# Editing a helical minibinder against a thioredoxin domain-containing protein

The binder covered a patch of the target made of a short strand, the loops around it and parts of nearby helices, where exposed aromatic and aliphatic side chains lay among backbone groups available for hydrogen bonding. The target was a thioredoxin domain-containing protein from Campylobacterota, and the binder an 81-residue miniprotein that met it with helices 1 and 2.

Target sequence: MISHHFKKTIFFALFLTLSSTSVINAEQFKIYTNYQEALKVAKKSDKKLMMMLHSPHCPWCQRMKKETISQKETQKFINKNYIFVSLNKYTDDYPKKFETNMIPTVFLINSKDEKEIYKMLGFQSVESFIDEVTLAQDL

Starting binder sequence: DEEEELLIHQIEQLLYLLEEIEEEEEYDEKEVIKITIHFILKTERIQKLIPKLNNKKAQKKVEKIQKSITIKLIYIVWKLN

Structure prediction before any mutation:
Amino acid sequence: MISHHFKKTIFFALFLTLSSTSVINAEQFKIYTNYQEALKVAKKSDKKLMMMLHSPHCPWCQRMKKETISQKETQKFINKNYIFVSLNKYTDDYPKKFETNMIPTVFLINSKDEKEIYKMLGFQSVESFIDEVTLAQDL
Amino acid sequence: DEEEELLIHQIEQLLYLLEEIEEEEEYDEKEVIKITIHFILKTERIQKLIPKLNNKKAQKKVEKIQKSITIKLIYIVWKLN
């Protein structure tokens, strides 16, 4: 007599468990290291390109990588509209028009025509990074 | 001091902005907007740090750079209109 309702209750509880164990798949954050590869992905996914220029012996570059780029909040924000590529200013290939003497520098680039939308100069905290990109990205 | 290093870094960014403005003769509206965003944001960040550090030499240097950028921005906006 009780087995029918018990089986339905257990099945419904198992169904809820399966639903609640569904992992919300956050888009994985990938750091590209090749400009042309990142540009191709940005075009295919209808995203903009975000290019960070750095060097190995740049303390502010290391701080930005550690304190800002590595943070999940920043990565989730970037993934929304950008493909992220991180390049060595001196050794990696990128269009010469993006050369700069200030590093780190983060370029927001329209992937369709490779035009600069904006460039962020220097170290940015998580809050500063998000605020500045938000102000500038629709220019 | 970590905050002093950050202030110096922010000043370097303002100097970079001033050098870019001095190198260009013509600007369109989007470039002027970008320059203005840079100037406002860097000024805001510097103004949060300066009172904490009580560094009068840095404050005087910042004021000089800010005046130079302001004068050039006024001229650039005037030329657009």
């Amino acid at each position: 007599m009780i087995s029918h309702h018990f089986k339905k209750t257990i099945f419904f509880a198992l169904f809820l468990t399966l639903s609640s164990t569904s992992v919300i798949n956050a888009e994985q954050f990938k750091i590209y290291t090749n400009y042309q590869e990142a540009l191709k992905v940005a075009k295919k996914s209808d995203k903009k390109l975000m290019m960070m220029l750095h060097s190995p012996h740049c303390p502010w570059c290391q701080r930005m990588k550690k304190e800002t780029i590595s943070q999940k909040e920043t990565q989730k924000f970037i993934n929304k509209n950008y493909i992220f590529v991180s390049l060595n200013k001196y050794t990696d290939d990128y269009p010469k028009k993006f050369e700069t003497n200030m590093i780190p520098t983060v370029f927001l680039i329209n992937s369709k025509d490779e035009k600069e939308i904006y460039k962020m100069l220097g170290f940015q905290s998580v809050e500063s990074f998000i605020d500045e990109v938000t102000l500038a990205q629709d220019l | 001091d970590e905050e002093e290093e950050l202030l110096i870094h922010q000043i370097e960014q303002l100097l970079y902005l001033l050098e870019e403005i001095e190198e260009e003769e013509e600007y369109d509206e989007k470039e002027v907007i970008k320059i203005t965003i840079h100037f406002i944001l860097k000024t805001e960040r510097i103004q949060k740090l300066i009172p904490k550090l009580n560094n009068k030499k840095a404050q005087k240097k910042v004021e000089k750079i800010q005046k130079s950028i302001t004068i050039k921005l006024i001229y650039i906006v005037w030329k657009l209109n």

All structures and effects on binding described here were computed, not measured. Each trial edited the template, meaning the best design up to that point, and was compared with it. Residues belong to the binder unless marked as the target's.

## The strand and the edges of the patch

Trial 1 made K34→R + L41→A in helix 2. K34 had a salt bridge to target E116 and hydrogen bonds to the backbone of target E116 and I117, while L41 lay against target E132 and L135. Predicted binding was reduced, and no reliable complex emerged. Alanine may have been too small to cover the target helix, though the arginine could also have contributed.

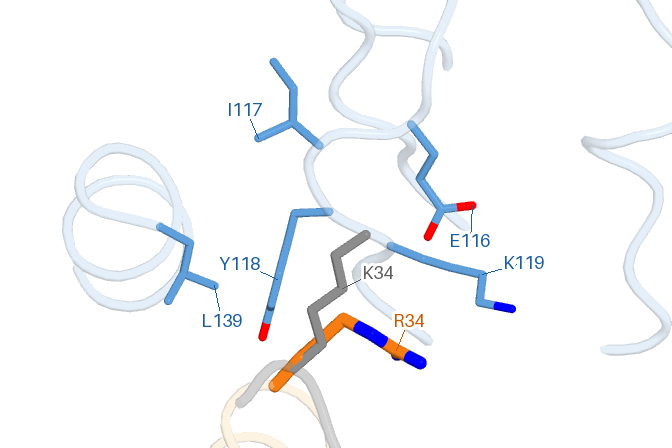
K34→R near target E116, I117 and Y118, with the old side chain gray, the new one orange and target residues blue. The close-ups each come from a single predicted structure, whose polar contacts are dashed; the discussion ignores those that don't recur across predictions.

Trial 2 combined I33→W + R45→T, at opposite ends of the helix 2 contact surface. I33 had rested on target L139, and R45 had bonded to target Q124 and E132. The calculation strongly disfavored the pair and left the binder's placement uncertain. Threonine lacks arginine's reach and charge, and tryptophan may have crowded the edge.

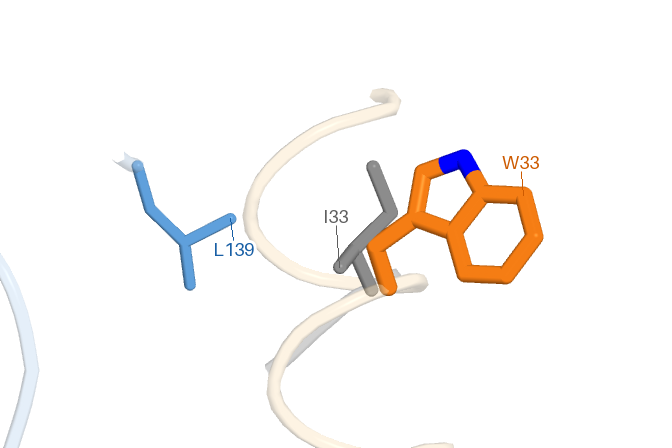
I33→W beside target L139, with the variant laid onto the earlier pose.

In trial 3, Y16→N + K30→W changed both contacting helices. Y16 had hydrogen-bonded to target T100 and leaned on target N101, M102 and L121; K30 had bonded to the backbone of target L139. The variant was predicted to bind far worse, with no dependable pose. Lost nonpolar contact at position 16 was one possible cause, and the missing lysine bond another.

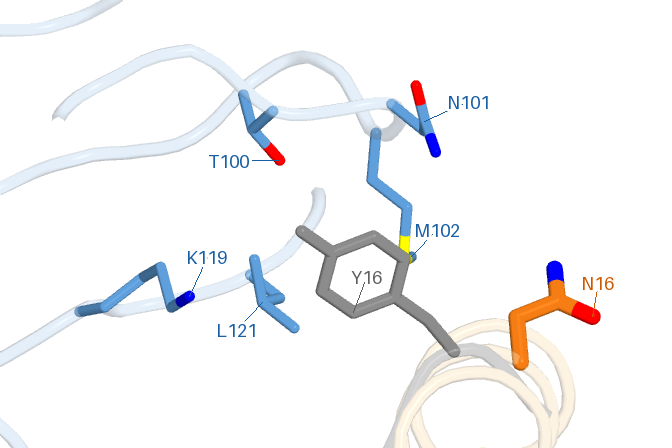
Y16→N near target T100, N101, M102 and L121.

## Around target W60 and F123

Trial 4 introduced H9→W + K34→D. H9, in helix 1, had touched target W60 and F123 and bonded to the latter's backbone, while K34 had paired with target E116. The modelled interaction became much weaker, and no clear binding geometry remained. Aspartate would face a like charge, and tryptophan might not fit the histidine's space.

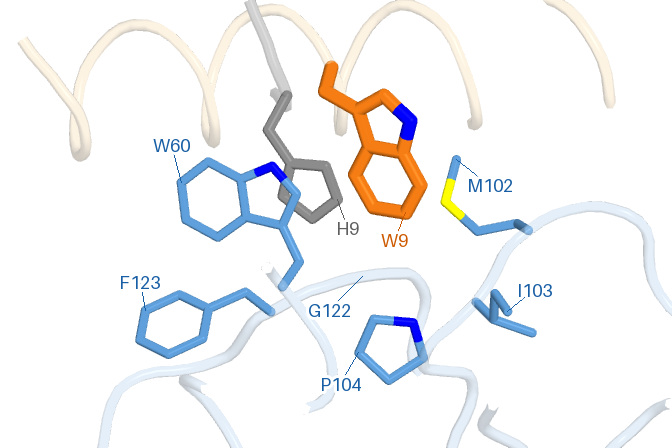
H9→W near target W60, M102 and F123, with the variant laid onto the earlier pose.

Trial 5 applied E5→A + L6→F near the start of helix 1, where E5 had grazed target W60 and L6 had sat against it. These edits were predicted to be very harmful. Without a trustworthy complex, the loss could not be assigned to the bulkier ring or the removed acid.

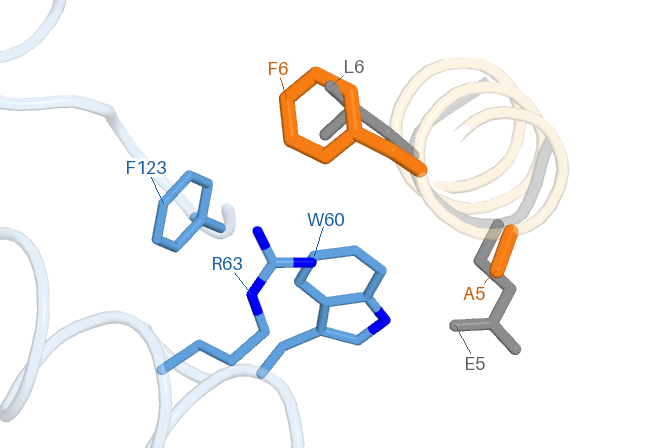
L6→F and E5→A near target W60, R63 and F123.

## Helix 2 and the neighboring charged sites

Trial 6 used E20→M + R45→K. E20, in helix 1, had formed a salt bridge with target K119, and R45 had reached target Q124 and E132. Predicted binding fell sharply, and the pose was unresolved. Methionine cannot form a salt bridge, and lysine keeps arginine's charge without its broad hydrogen-bonding head; either might have mattered.

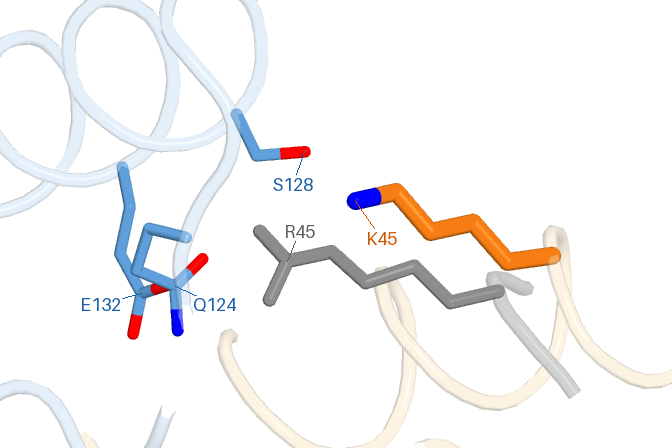
R45→K near target Q124, S128 and E132, with the variant laid onto the earlier pose.

Trial 7 made H38→Q + L41→F in the middle of helix 2. H38 had touched target Y118 and hydrogen-bonded to it and to the backbone of target K119, and L41 had covered target E132 and L135. The calculation strongly favored this variant, which became the template. Q38 kept the contact with target Y118 and the backbone bond, while F41 extended its coverage to target D131. Elsewhere, L6, I37 and K42 gained contact with target F123, L139 and L121, respectively, although E2 lost a salt bridge and K30 a backbone bond. The larger ring plausibly seated the helix better, but neither edit was tested separately.

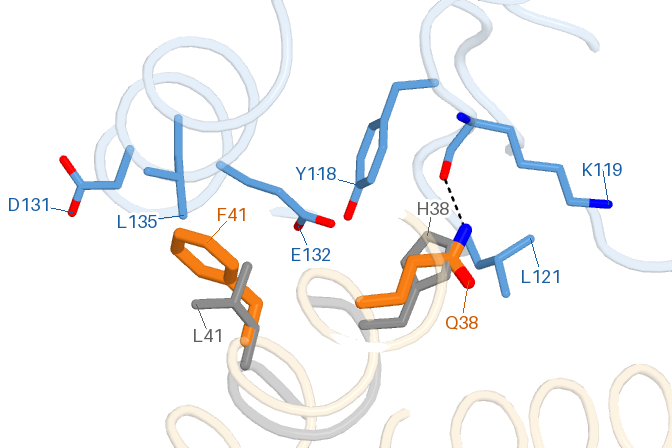
H38→Q and L41→F against target Y118, K119, L121, D131, E132 and L135.

Trial 8 brought I37→A + R45→M to this template. I37 had contacted target Y118, L135 and L139, and R45 now bonded to target S128 as well as Q124 and E132. The design was predicted to bind worse. Both new side chains only brushed the target, and K34 lost its salt bridge. The pair had apparently given up both nonpolar filling and a polar anchor.

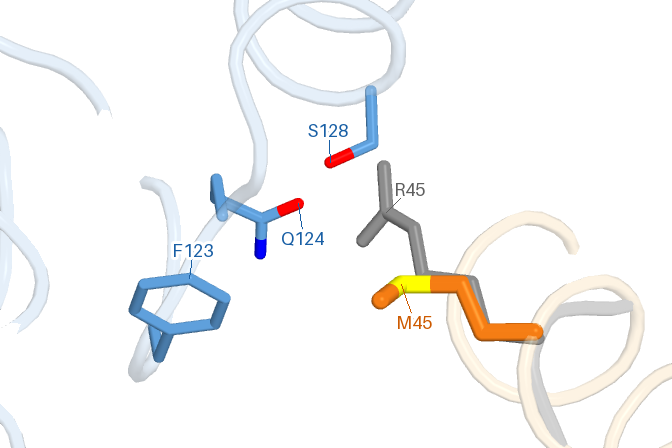
R45→M near target F123, Q124 and S128, with the old binder laid onto the new pose.

Trial 9 tested F41→R alone, replacing the ring that spanned target D131, E132 and L135. The modelled interaction got weaker. R41 touched only target E132, forming no salt bridge, and R45 lost some of its hold on target S128. Despite the nearby acids, this site seemed to prefer a broad nonpolar face to a positive charge.

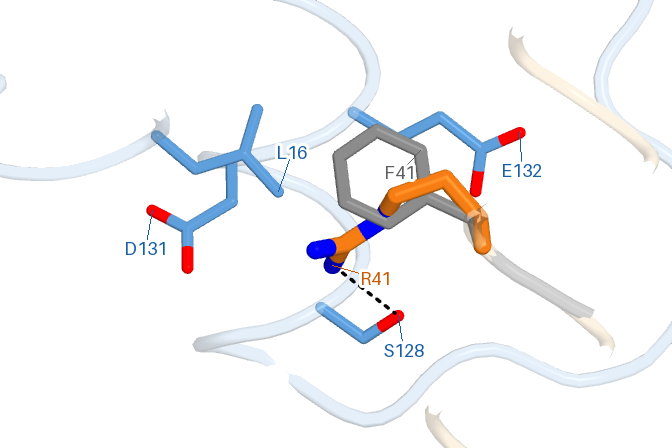
F41→R near target S128, D131 and E132, with the old binder laid onto the new pose.

## The center of the patch and its flanks

Trial 10 paired Q13→R + Q38→E. Q13, in helix 1, had nestled against target M102, L121 and G122, and Q38 had met target Y118 and the backbone of target K119. The calculation disfavored the variant by a wide margin and gave no credible pose. Both edits put charge into the central interface, where shedding water was probably costly.

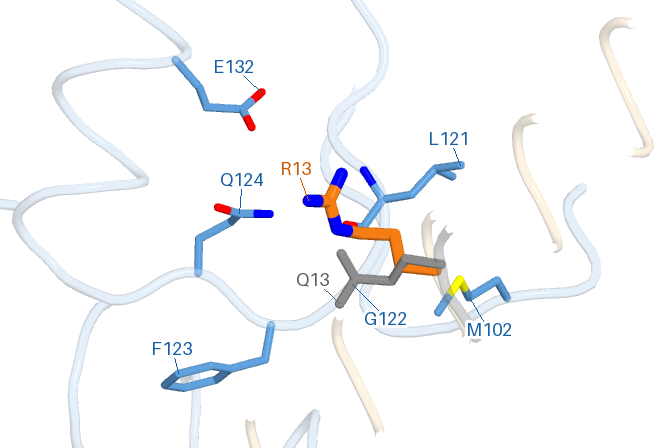
Q13→R near target M102, L121, G122, F123 and Q124.

In trial 11, K34→R + K42→I replaced lysines that had bonded to the target backbone, K34 at target E116 and I117 and K42 at target L121. Predicted binding was greatly reduced. R34 retained only contact with target Y118, and I42 made no lasting contact. The binder shifted, with H9 losing target W60 and the backbone bond to target F123, while E3 found a salt bridge to target R63. The lysines may have held the binder in register along the strand.

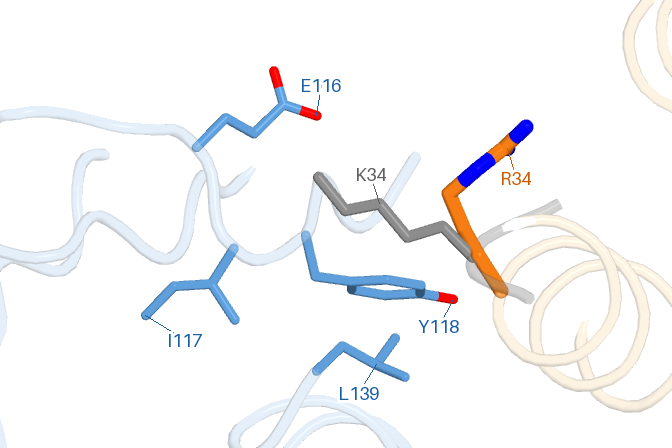
K34→R near target E116, I117 and Y118.

Trial 12 made H9→E + Q13→F on successive turns of helix 1. H9 had engaged target W60 and F123, and Q13 target M102, L121 and G122. The combination was predicted to be severely harmful, and the complex was poorly defined. An acid beside aromatic rings and a rigid ring close to the target backbone were both plausible liabilities.

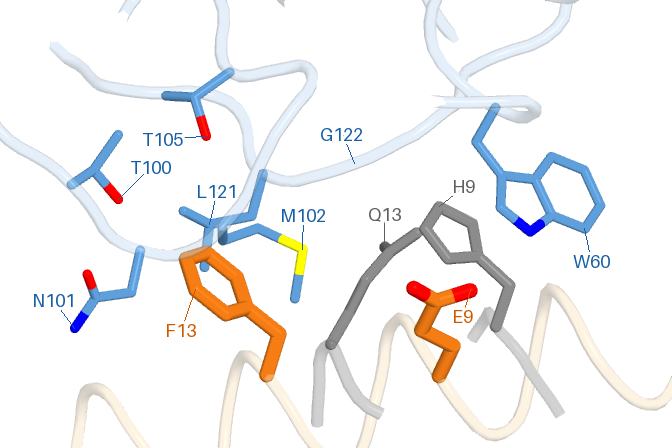
Q13→F and H9→E near target W60, M102, L121 and G122, with the variant laid onto the earlier pose.

Trial 13 was the single edit E5→L, at a position that had only skimmed target W60. The variant was predicted to bind much worse. L5 touched that tryptophan just as lightly. Farther away, Q13 lost target L121 and R45 loosened from target S128, while Q38 and R45 gained other backbone bonds. The local contacts did not explain so large an effect.

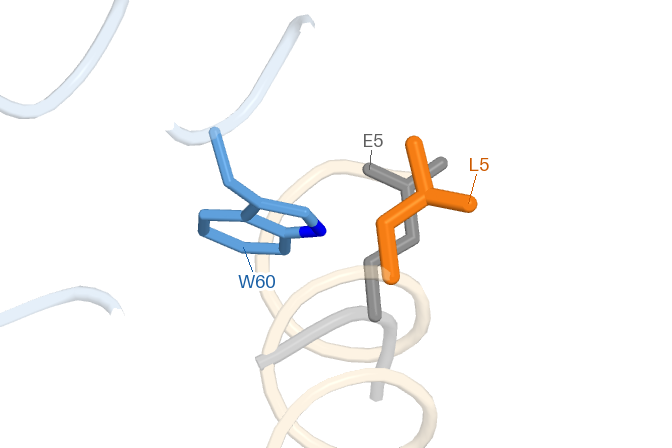
E5→L beside target W60.

Trial 14 isolated Q38→E, changing the amide that had lain on target Y118 and bonded to the backbone of target K119. The modelled interaction weakened greatly. E38 still touched target Y118 and bonded to it through its own backbone, but the bond to target K119 disappeared and R45 again loosened from target S128. Because the two side chains are nearly the same shape, the likely cause was the exchange of a neutral hydrogen-bond donor for a negative charge.

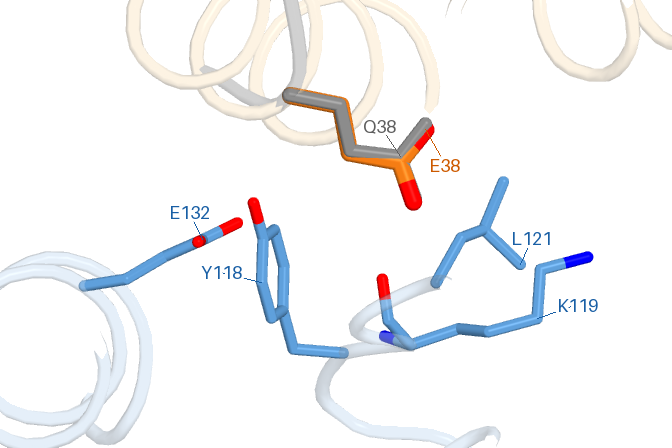
Q38→E near target Y118, K119, L121 and E132.

Trial 15 introduced Q10→H + Y16→V in helix 1. Q10 had made no persistent contact, whereas Y16 had bonded to target T100 and covered target N101, M102 and L121. Predicted binding improved, and both edits entered the template. V16 kept target M102 and L121, and H10 lightly touched target F123 and Q124. H9 gained target M102, and Q13 gained hydrogen bonds to target Q124 and the backbone of target F123, although Q38 lost its bond to target K119. A compact nonpolar residue may have let helix 1 settle closer, which would also fit the result with polar asparagine, but the credit could not be divided between the edits.

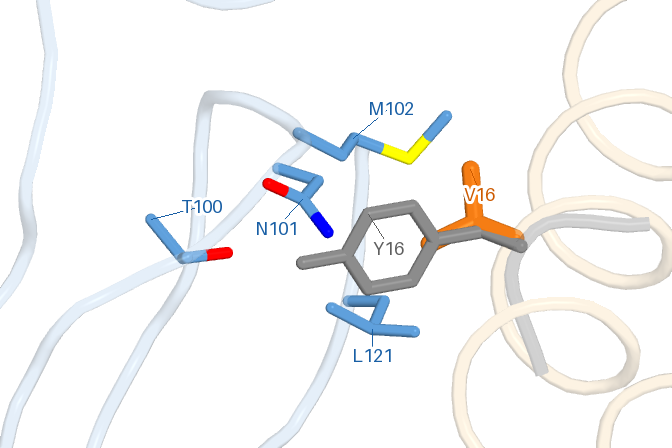
Y16→V near target T100, N101, M102 and L121.

Trial 16 combined Q13→K + R45→M. Both original residues had hydrogen-bonded to target Q124, with Q13 also holding the backbone of target F123 and R45 holding target S128 and E132. The calculation heavily disfavored the pair, and no reliable arrangement was found. Disruption of this polar network from both sides was a likely reason.

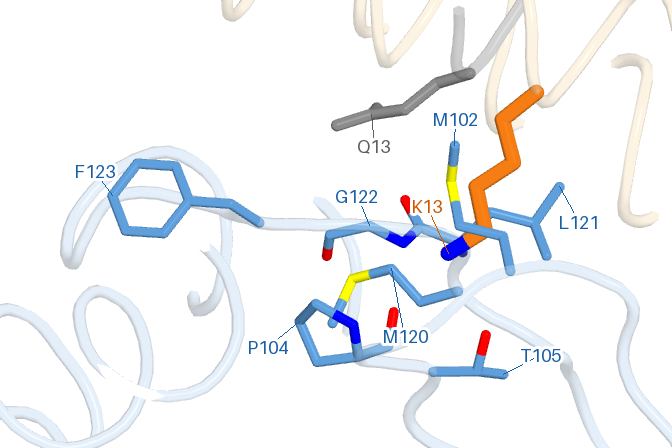
Q13→K near target M102, L121, G122 and F123, with the variant laid onto the earlier pose.

## Outlying positions and the rim

Trial 17 made I74→E in helix 3, where the isoleucine had no regular contact with the target. The edit was predicted to be helpful and was carried forward. E74 also stayed clear of the target. L17 gained contact with target L121 and E20 a bond to the backbone of target N101, while K34 lost its bond to target I117. Any effect was presumably indirect, and the contacts did not reveal its cause.

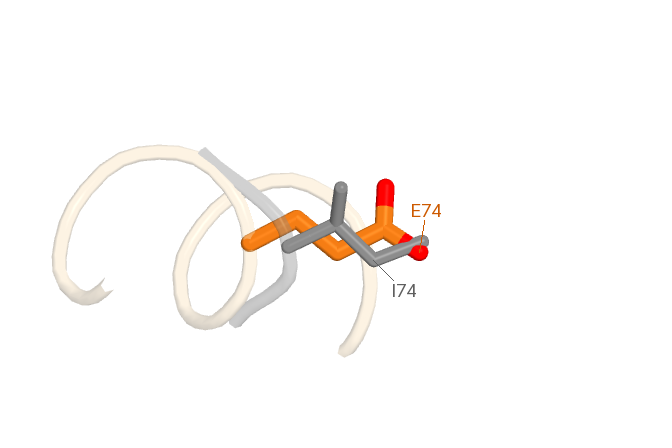
I74→E, with no target residue close enough to be drawn.

Trial 18 applied E26→D + R45→K. E26 lay in a loop off the interface, and R45 had bonded to target Q124, S128 and E132. Predicted binding was reduced. D26 remained out of contact, and K45 touched only target S128, without the hydrogen bonds or salt bridge. The recently gained L17 and E20 contacts also vanished. Positive charge alone seemed insufficient at position 45, although the loop edit could have contributed.

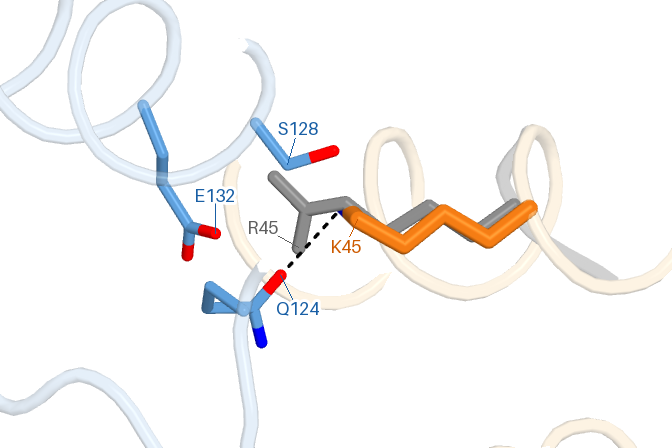
R45→K near target Q124, S128 and E132.

## What the target wants from a binder

The best design came from trial 17 and carried Q10→H + Y16→V + H38→Q + L41→F + I74→E. It had a confidently modelled interface and was predicted to bind far better than the starting design.

Final binder sequence: DEEEELLIHHIEQLLVLLEEIEEEEEYDEKEVIKITIQFIFKTERIQKLIPKLNNKKAQKKVEKIQKSITIKLEYIVWKLN

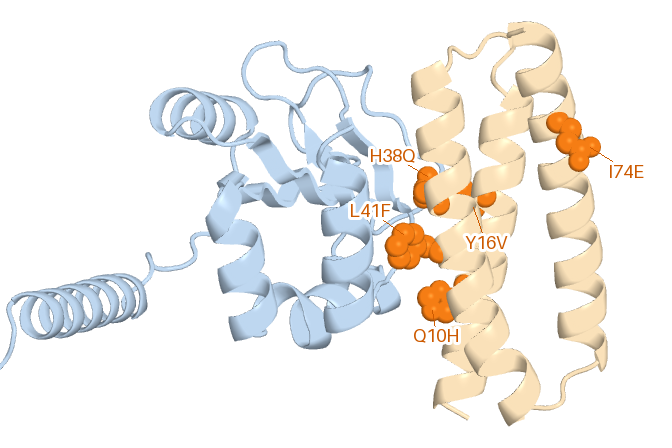
The final complex, with the target pale blue, the binder pale orange and side chains that differ from the start as orange spheres.

The predictions favored nonpolar coverage along both helices: leucine at position 6 against target W60 and F123, compact valine at 16 against target M102 and L121, isoleucines at 33 and 37 near target L139, and phenylalanine at 41 over target D131, E132 and L135. In the center, they favored H9, Q13 and Q38, polar side chains with little or no charge that could bond to the target backbone. Charged residues were retained around this core, with E20 facing target K119, K34 facing target E116, K42 at the backbone of target L121, and R45 linking target Q124, S128 and E132.

The clearest changes to avoid, each disfavored on its own, were an acid at position 38, arginine at 41 and leucine at 5. Paired edits also argued, less directly, against charge or large rings at 9 and 13, and against replacing K34 or R45 even with a residue of the same charge.